# An antibody Fv against a YdaS/YdaT antitoxin

The starting design was an antibody Fv that sat with both variable domains against a YdaS/YdaT antitoxin from Pseudomonadota, or possibly one domain of that protein.

Target sequence: MNLNQYLNEIENSNRFAKRIGVPLPSVSHWRHNKRQVPLAKALLIESATNGLVTRKELRPDDWQTWWPELAKKEQTDSEKAA

Starting design: VH: EVQLQQSGPELVKPGASVKISCKASGYTSDEYYMHWVKQSHGKSLEWVGYTFPAVGLIGYNQKFKSKATLTLDNSSRTAYMELRSLTSEDSAVYYCVREYLLGSHYGRRYWGQGTTLTVSS VL: DIKMTQSPSSMYASLGERVTITCKASQGIYNLLSWFQQKPGKSPKTLIYRATNLMDGVPSRFSGSGSGQDYSLTISSLEYEDMGIYYCLQTLGGTSTFGAGTKLELK

This is the structural model for those sequences.
Amino acid sequence: MNLNQYLNEIENSNRFAKRIGVPLPSVSHWRHNKRQVPLAKALLIESATNGLVTRKELRPDDWQTWWPELAKKEQTDSEKAA
Amino acid sequence: EVQLQQSGPELVKPGASVKISCKASGYTSDEYYMHWVKQSHGKSLEWVGYTFPAVGLIGYNQKFKSKATLTLDNSSRTAYMELRSLTSEDSAVYYCVREYLLGSHYGRRYWGQGTTLTVSS
Amino acid sequence: DIKMTQSPSSMYASLGERVTITCKASQGIYNLLSWFQQKPGKSPKTLIYRATNLMDGVPSRFSGSGSGQDYSLTISSLEYEDMGIYYCLQTLGGTSTFGAGTKLELK
Repeated sequence: MNLNQYLNEIENSNRFAKRIGVPLPSVSHWRHNKRQVPLAKALLIESATNGLVTRKELRPDDWQTWWPELAKKEQTDSEKAA
Repeated sequence: EVQLQQSGPELVKPGASVKISCKASGYTSDEYYMHWVKQSHGKSLEWVGYTFPAVGLIGYNQKFKSKATLTLDNSSRTAYMELRSLTSEDSAVYYCVREYLLGSHYGRRYWGQGTTLTVSS
Repeated sequence: DIKMTQSPSSMYASLGERVTITCKASQGIYNLLSWFQQKPGKSPKTLIYRATNLMDGVPSRFSGSGSGQDYSLTISSLEYEDMGIYYCLQTLGGTSTFGAGTKLELK
């Protein structure tokens, strides 16, 4: 799921921002795609949501560059399914 | 595989404080939660809280927020739980639990051997 | 507050039997559920993570299933070493709640 869906369905923005130690405006900017999620924050959000919101979802345009091992694993899983 | 080594059993008086340690040996990274779990004799498990070394976060179960203080020392790869104002209700086995955060393996949990705390007069 | 209702609280079973233990969450938890085994005098050991994923070294007779609010741990053919207490854990939304446990005893 994406961050906006998570914050609508599971945990509100105020509680989430406090829980992960970030300013509420940062969460607002990330959920509405107004700012790029920093690499460390993408990992933090993935961990804090227990994988419901992934690094791939948070950084869709460049996640392969920063996490090439994850890109290799996804390619292998796709080839296996085909 | 990571091994978790907890400090030894503790016998303490009511009103005192105790500090329990949990050291990770073998390969580790900063990308894990270290959780603490209480098991009272013959009772279910209760989550106390966690530390997240990668960004220095600490979280508490509200029930334990006034009882426990969680800290960590990244240089020694050791997590600590301090319990204060001890009563007989704090007598339990306490576990550290490492939650793995990498790749498709996240959510995996590895348990320490436990630390028995006995609070008696 | 996500409540976990684990059943049964205890059960007796014979060697070779198929055993099923259940946990019901008070809301959907998106498969964020783990299963643990605790043998007498030992620390818990993780069997299953994210509802269906078997930990390395756990025998293939163990399996996890379920979705939404309803989850199960199944032992396809009970062995003597499987006696102990089984717990579930949900971890949705930065919370953690254990089930009360199921004691599995030899009949």

All structures were modelled, and whether a mutation strengthened, weakened or maintained binding was assessed by computation, not experiment. Binder residues carry H: or L: for heavy or light chain, numbered sequentially along each; target residues have no prefix.

The heavy chain lay along a target helix, with H:Y33, H:F52 and H:L101 against S47, and H:V55 and H:L57 against L44. H:Y106 reached G51 in the following loop. The light chain covered that loop and the N-terminal region: L:Y30 met M1, I10 and L52, while the backbone of L:G93 hydrogen-bonded to R15. Each candidate was made from, and compared with, the best design so far, called the parent.

## Around I10 and the N50 loop

L:L32D/L:L92F replaced two leucines, one resting on N50 and L52, the other on I10. The pair was predicted to be severely damaging, and no reliable pose emerged. A carboxylate beside L52 or a ring crowding I10 could each have been responsible.

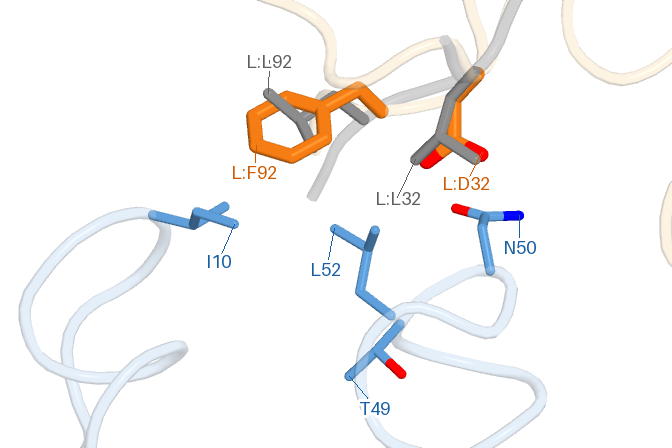
L:L32D and L:L92F overlaid on the parent's pose near I10, N50 and L52, with old side chains gray, new ones orange and target residues blue. Dashes in these pictures mark polar contacts in a single prediction; the text follows the consensus of the predictions, so the two can differ.

In H:S104R/L:T91N, the CDR-H3 serine had no stable target contact and the CDR-L3 threonine only grazed N50. This candidate was predicted to be highly advantageous and became the parent. The contacts did not explain why: the arginine found no steady partner, and the asparagine still only brushed N50.

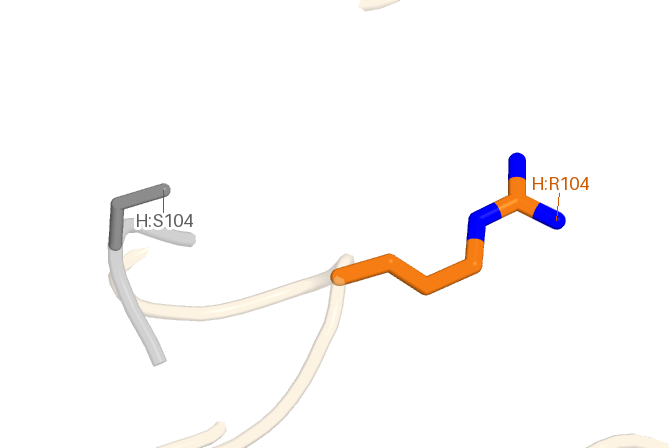
H:S104R, with the old binder overlaid on the new pose and no target residue near enough to draw.

## The L44 helix and its flanks

H:V55L/H:L57S/L:Y30R altered both ends of the interface. In CDR-H2, the valine had covered L43 and L44, and the leucine I20, L44, S47 and A48. The CDR-L1 tyrosine had lain on M1, I10 and L52 and hydrogen-bonded to E9. The prediction was heavily damaging, with no dependable pose. Serine and arginine probably suited these largely nonpolar patches poorly.

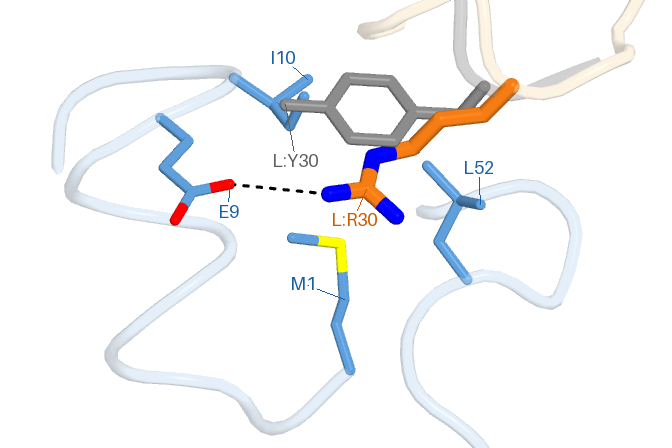
L:Y30R beside M1, E9, I10 and L52.

H:V55F/H:L101N changed the valine on L43 and L44 and a CDR-H3 leucine on E46 and S47. Predicted to be tolerated, it left the parent in place. Phenylalanine kept both leucines, while asparagine kept only S47. The pose shifted, and new light-chain contacts with N50 may have offset losses that included the H:E31 salt bridge to R55.

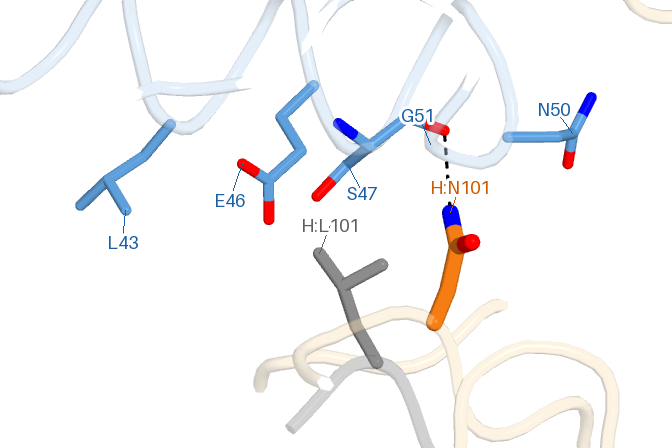
H:L101N near L43, E46, S47 and N50.

H:Y33F/H:L57F removed a CDR-H1 hydroxyl, from a tyrosine hydrogen-bonded to the S47 backbone, and enlarged the leucine spanning I20, L44, S47 and A48. It was predicted to be damaging. H:F33 still touched S47 but lacked the bond, and H:F57 reached only I20 and L44. Either loss might have loosened the hold on the helix.

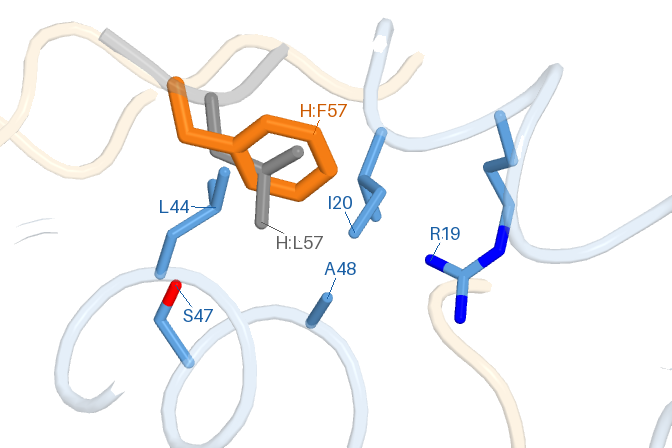
H:L57F among I20, L44, S47 and A48.

H:E31Y/L:G94Y put tyrosines in place of the CDR-H1 glutamate that touched L43 and paired with R55, and a CDR-L3 glycine that skimmed R19, A48 and N50. The modelled effect was strongly damaging. The rings met L43 and R19 respectively, and L:G93 gained a backbone hydrogen bond to N50. Losing the salt bridge, along with H:F52 and H:V55 contacts to L43, probably outweighed these gains.

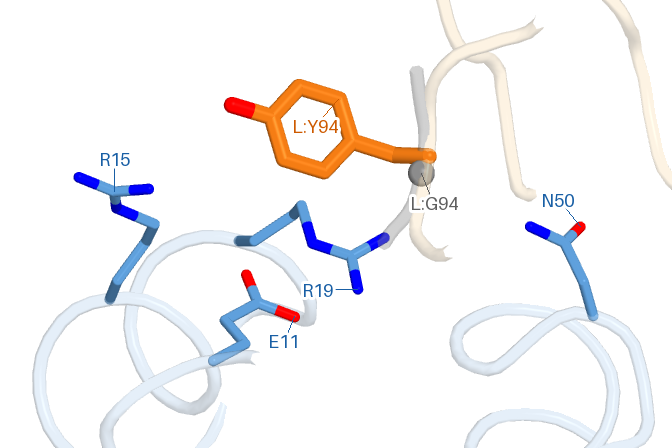
L:G94Y near E11, R15, R19 and N50.

H:L57I/H:L101Y exchanged two leucines bordering S47, the first also touching I20, L44 and A48, the second E46. This was predicted to be very damaging. Isoleucine retained only L44, and tyrosine merely skirted the helix and R55, suggesting that side-chain shape mattered as well as hydrophobicity.

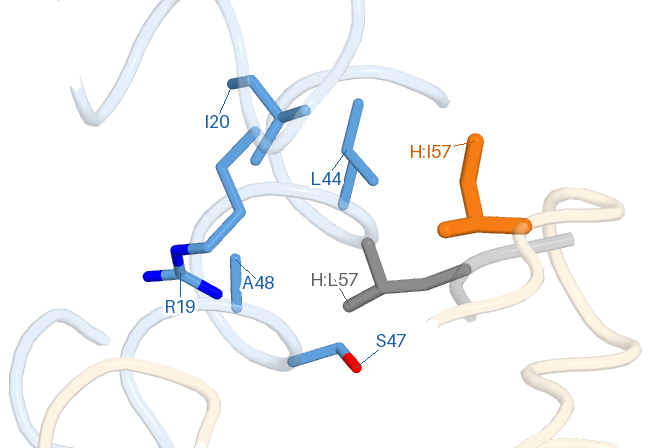
H:L57I beside I20, L44, S47 and A48.

H:E31L/H:L101H/H:L102I replaced the partner of R55, the leucine on E46 and S47, and its neighbour on L70. The combination was predicted to be damaging. In a shifted pose, histidine bonded to the S47 backbone and touched N50, and H:L31 stayed on L43. The salt bridge and the L70 contact disappeared, however, and the new contacts apparently did not compensate.

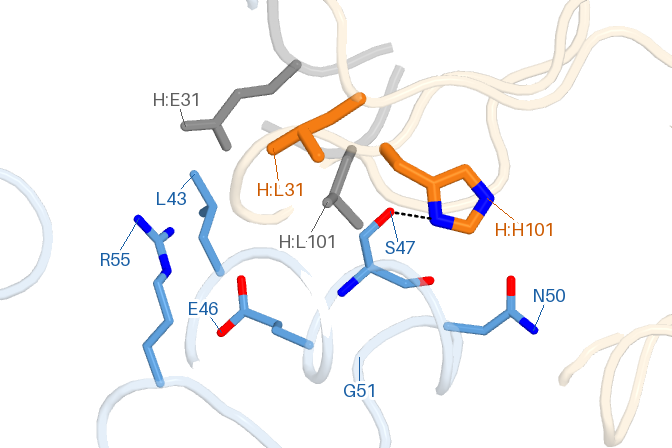
H:L101H and H:E31L near L43, S47, N50 and R55.

## The R55 side and the light-chain loops

H:E31N/L:G94D neutralized the glutamate on L43 and R55 and put an acid at the glycine near R19, A48 and N50. Modelling predicted a highly damaging result. The Fv adopted a different pose, with H:N31 touching I10 and bonding to the E9 backbone, and L:D94 lacking a steady partner. The salt bridge may have helped fix the original orientation.

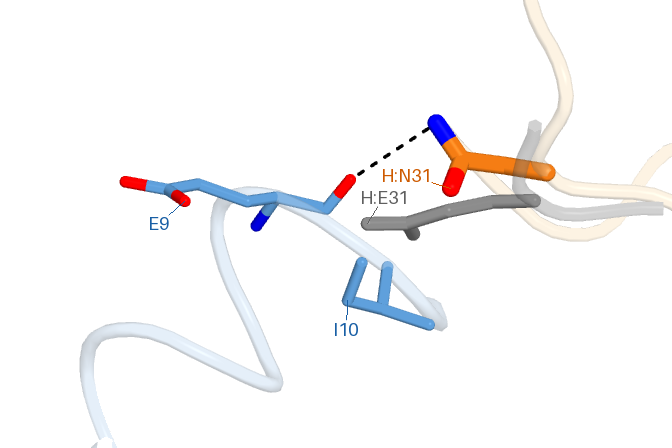
H:E31N beside E9 and I10, with the old binder overlaid on the new pose.

L:Y30L/L:G94Y replaced the tyrosine on M1, E9, I10 and L52, together with the same lightly contacting glycine. It was predicted to be severely damaging and gave no trustworthy pose. Leucine could not supply the hydrogen bond to E9, though the bulk added at L:94 might equally have been at fault.

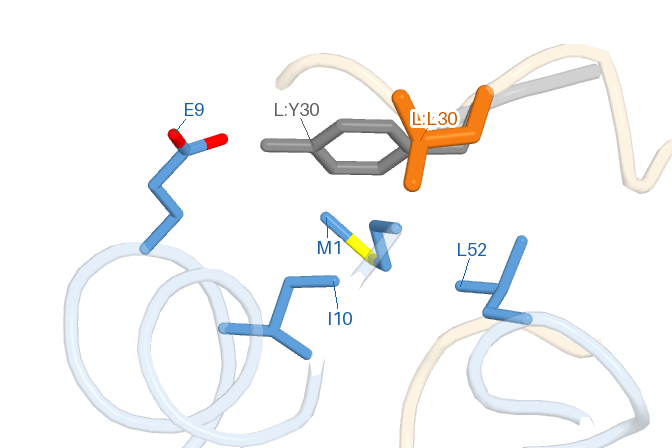
L:Y30L overlaid on the parent's pose near M1, E9, I10 and L52.

## CDR-H2 and CDR-H3 along the helix

H:V55F/H:L57F made both aliphatic residues flanking L44 aromatic; the valine had also touched L43, and the leucine I20, S47 and A48. Together they were predicted to be strongly damaging. H:F55 held only L44, and H:F57 traded S47 and A48 for G21. H:F52 lost L43, and H:L102 lost L70. Since H:V55F had been tolerated in other company, H:L57F or crowding between the rings seemed the likelier cause.

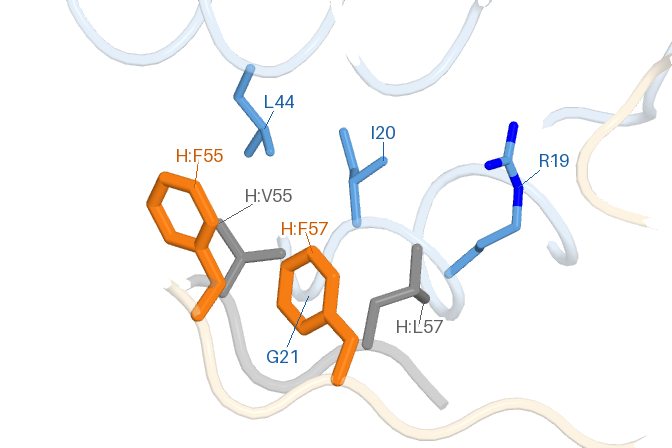
H:V55F and H:L57F near I20, G21 and L44, with the old binder overlaid on the new pose.

H:V55L/L:Y30K/L:L92Y changed the valine on L43 and L44 and both light-chain residues resting on I10. The predicted outcome was very damaging, and the pose could not be assigned reliably. Disturbing the cover over I10 from two sides was a plausible cause, but no mutation was isolated.

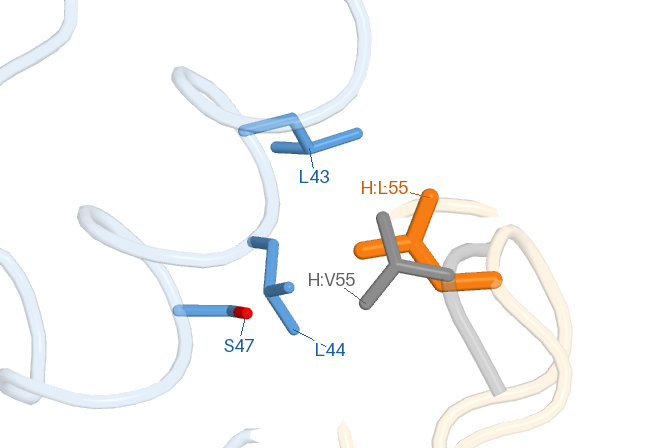
H:V55L overlaid on the parent's pose near L43, L44 and S47.

H:L101F/H:Y106R/L:N91Q replaced the leucine on E46 and S47 and two residues that just reached N50, the tyrosine also brushing G51. Predicted to be advantageous, it became the new parent. Phenylalanine added L43 to the existing contacts, arginine hydrogen-bonded to the N50 backbone, and the longer glutamine settled against N50. These gains presumably outweighed H:L102 leaving L70, though their individual shares were unknown.

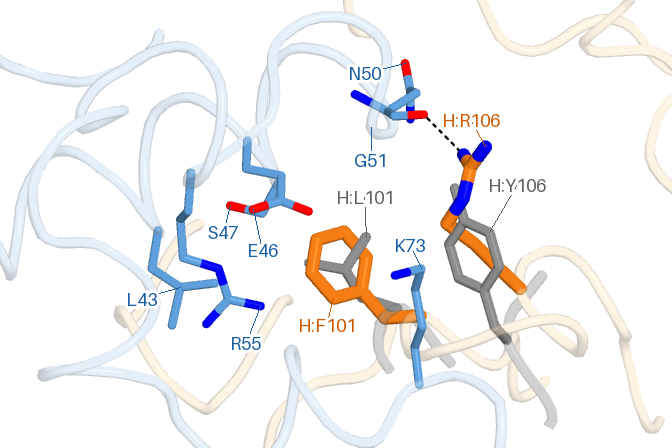
H:L101F and H:Y106R near L43, E46, S47 and N50.

H:T28Y/L:G93K altered a CDR-H1 threonine with no stable target contact and a glycine loosely bordering Y6, I10, E11, R15, R19 and N50. It was predicted to be tolerated and was not carried forward. The tyrosine made no steady contact either. The lysine lay against I10 and E11, but these peripheral contacts seemed to add little.

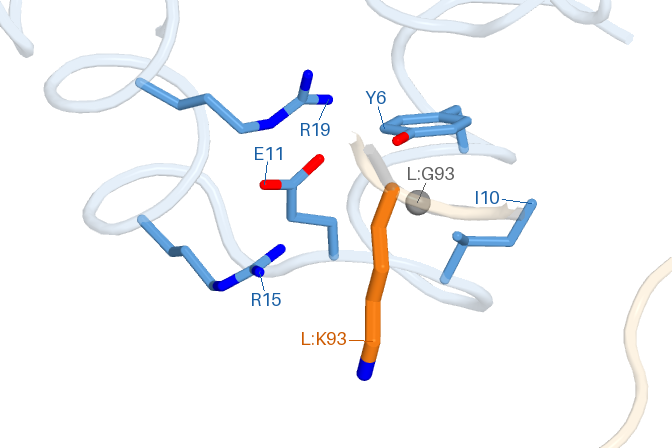
L:G93K near I10, E11, R15 and R19.

H:V55P/H:R106T replaced the valine on L43 and L44 and the arginine bonded to N50. The prediction was damaging. Proline kept both leucines, but threonine had no steady contact, and H:L57 lost S47 while H:L102 picked up K73. The shorter side chain at H:106 probably could not reach the N50 backbone.

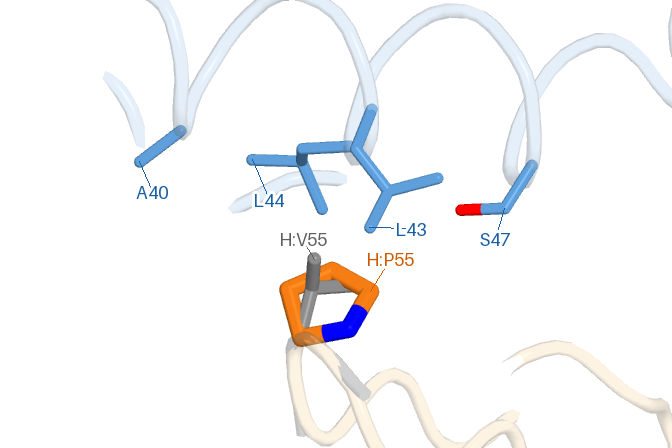
H:V55P beside A40, L43, L44 and S47.

H:V55I/H:Y100P lengthened that same valine and put proline at a CDR-H3 position without stable target contact. This candidate was predicted to be heavily damaging. Isoleucine kept L43 and L44, and L:Q91 gained a backbone hydrogen bond to N50, yet H:E31 lost L43 and H:L57 lost S47 and A48. Proline may have distorted CDR-H3, or isoleucine may have nudged its neighbours off the helix.

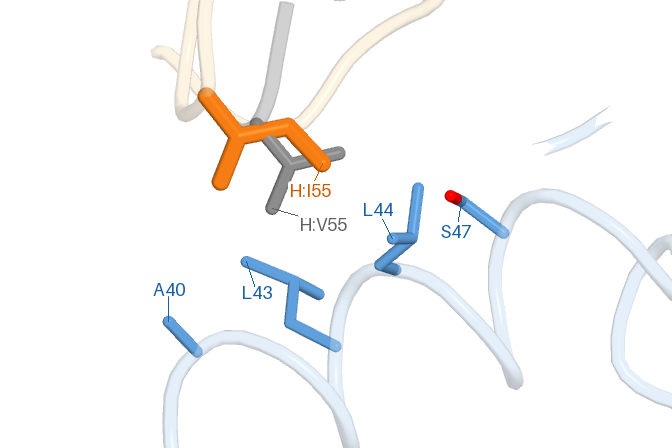
H:V55I beside A40, L43, L44 and S47.

## The complete interface

The best design carried H:L101F/H:S104R/H:Y106R/L:T91Q relative to the start. It was predicted to be highly advantageous over the starting Fv, and its interface was modelled with confidence.

Final design: VH: EVQLQQSGPELVKPGASVKISCKASGYTSDEYYMHWVKQSHGKSLEWVGYTFPAVGLIGYNQKFKSKATLTLDNSSRTAYMELRSLTSEDSAVYYCVREYFLGRHRGRRYWGQGTTLTVSS VL: DIKMTQSPSSMYASLGERVTITCKASQGIYNLLSWFQQKPGKSPKTLIYRATNLMDGVPSRFSGSGSGQDYSLTISSLEYEDMGIYYCLQQLGGTSTFGAGTKLELK

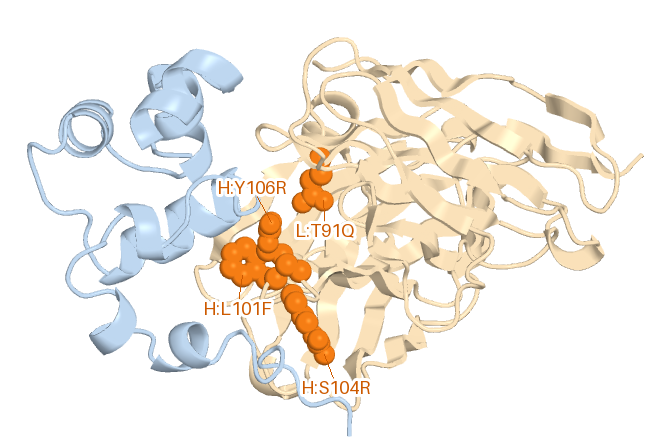
The whole final complex, with the target pale blue, the binder pale orange and side chains differing from the start as orange spheres.

Most mutations were tested only in groups, so single-position preferences remained inferences. Along the L43 to A48 helix, the predictions favored fitted, mostly nonpolar side chains: H:F52, H:V55, H:L57 and H:F101. Leucine at H:57 fared better than every candidate with a smaller, beta-branched or aromatic replacement, whereas H:55 and H:101 allowed some variation. Polar anchors came from H:Y33 on the S47 backbone and H:E31 on R55, the latter retained despite the nearby like charge of E69.

At N50, the predictions favored long polar side chains, H:R106 and L:Q91. H:R104 also belonged to an advantageous pair, without any evident contact. Over M1, I10 and L52 they favored L:Y30, with its hydrogen bond to E9, supported by leucines at L:32 and L:92. They argued against charges at L:30 or L:32, rings at L:92, tyrosine or aspartate in place of L:G94, and proline at H:100.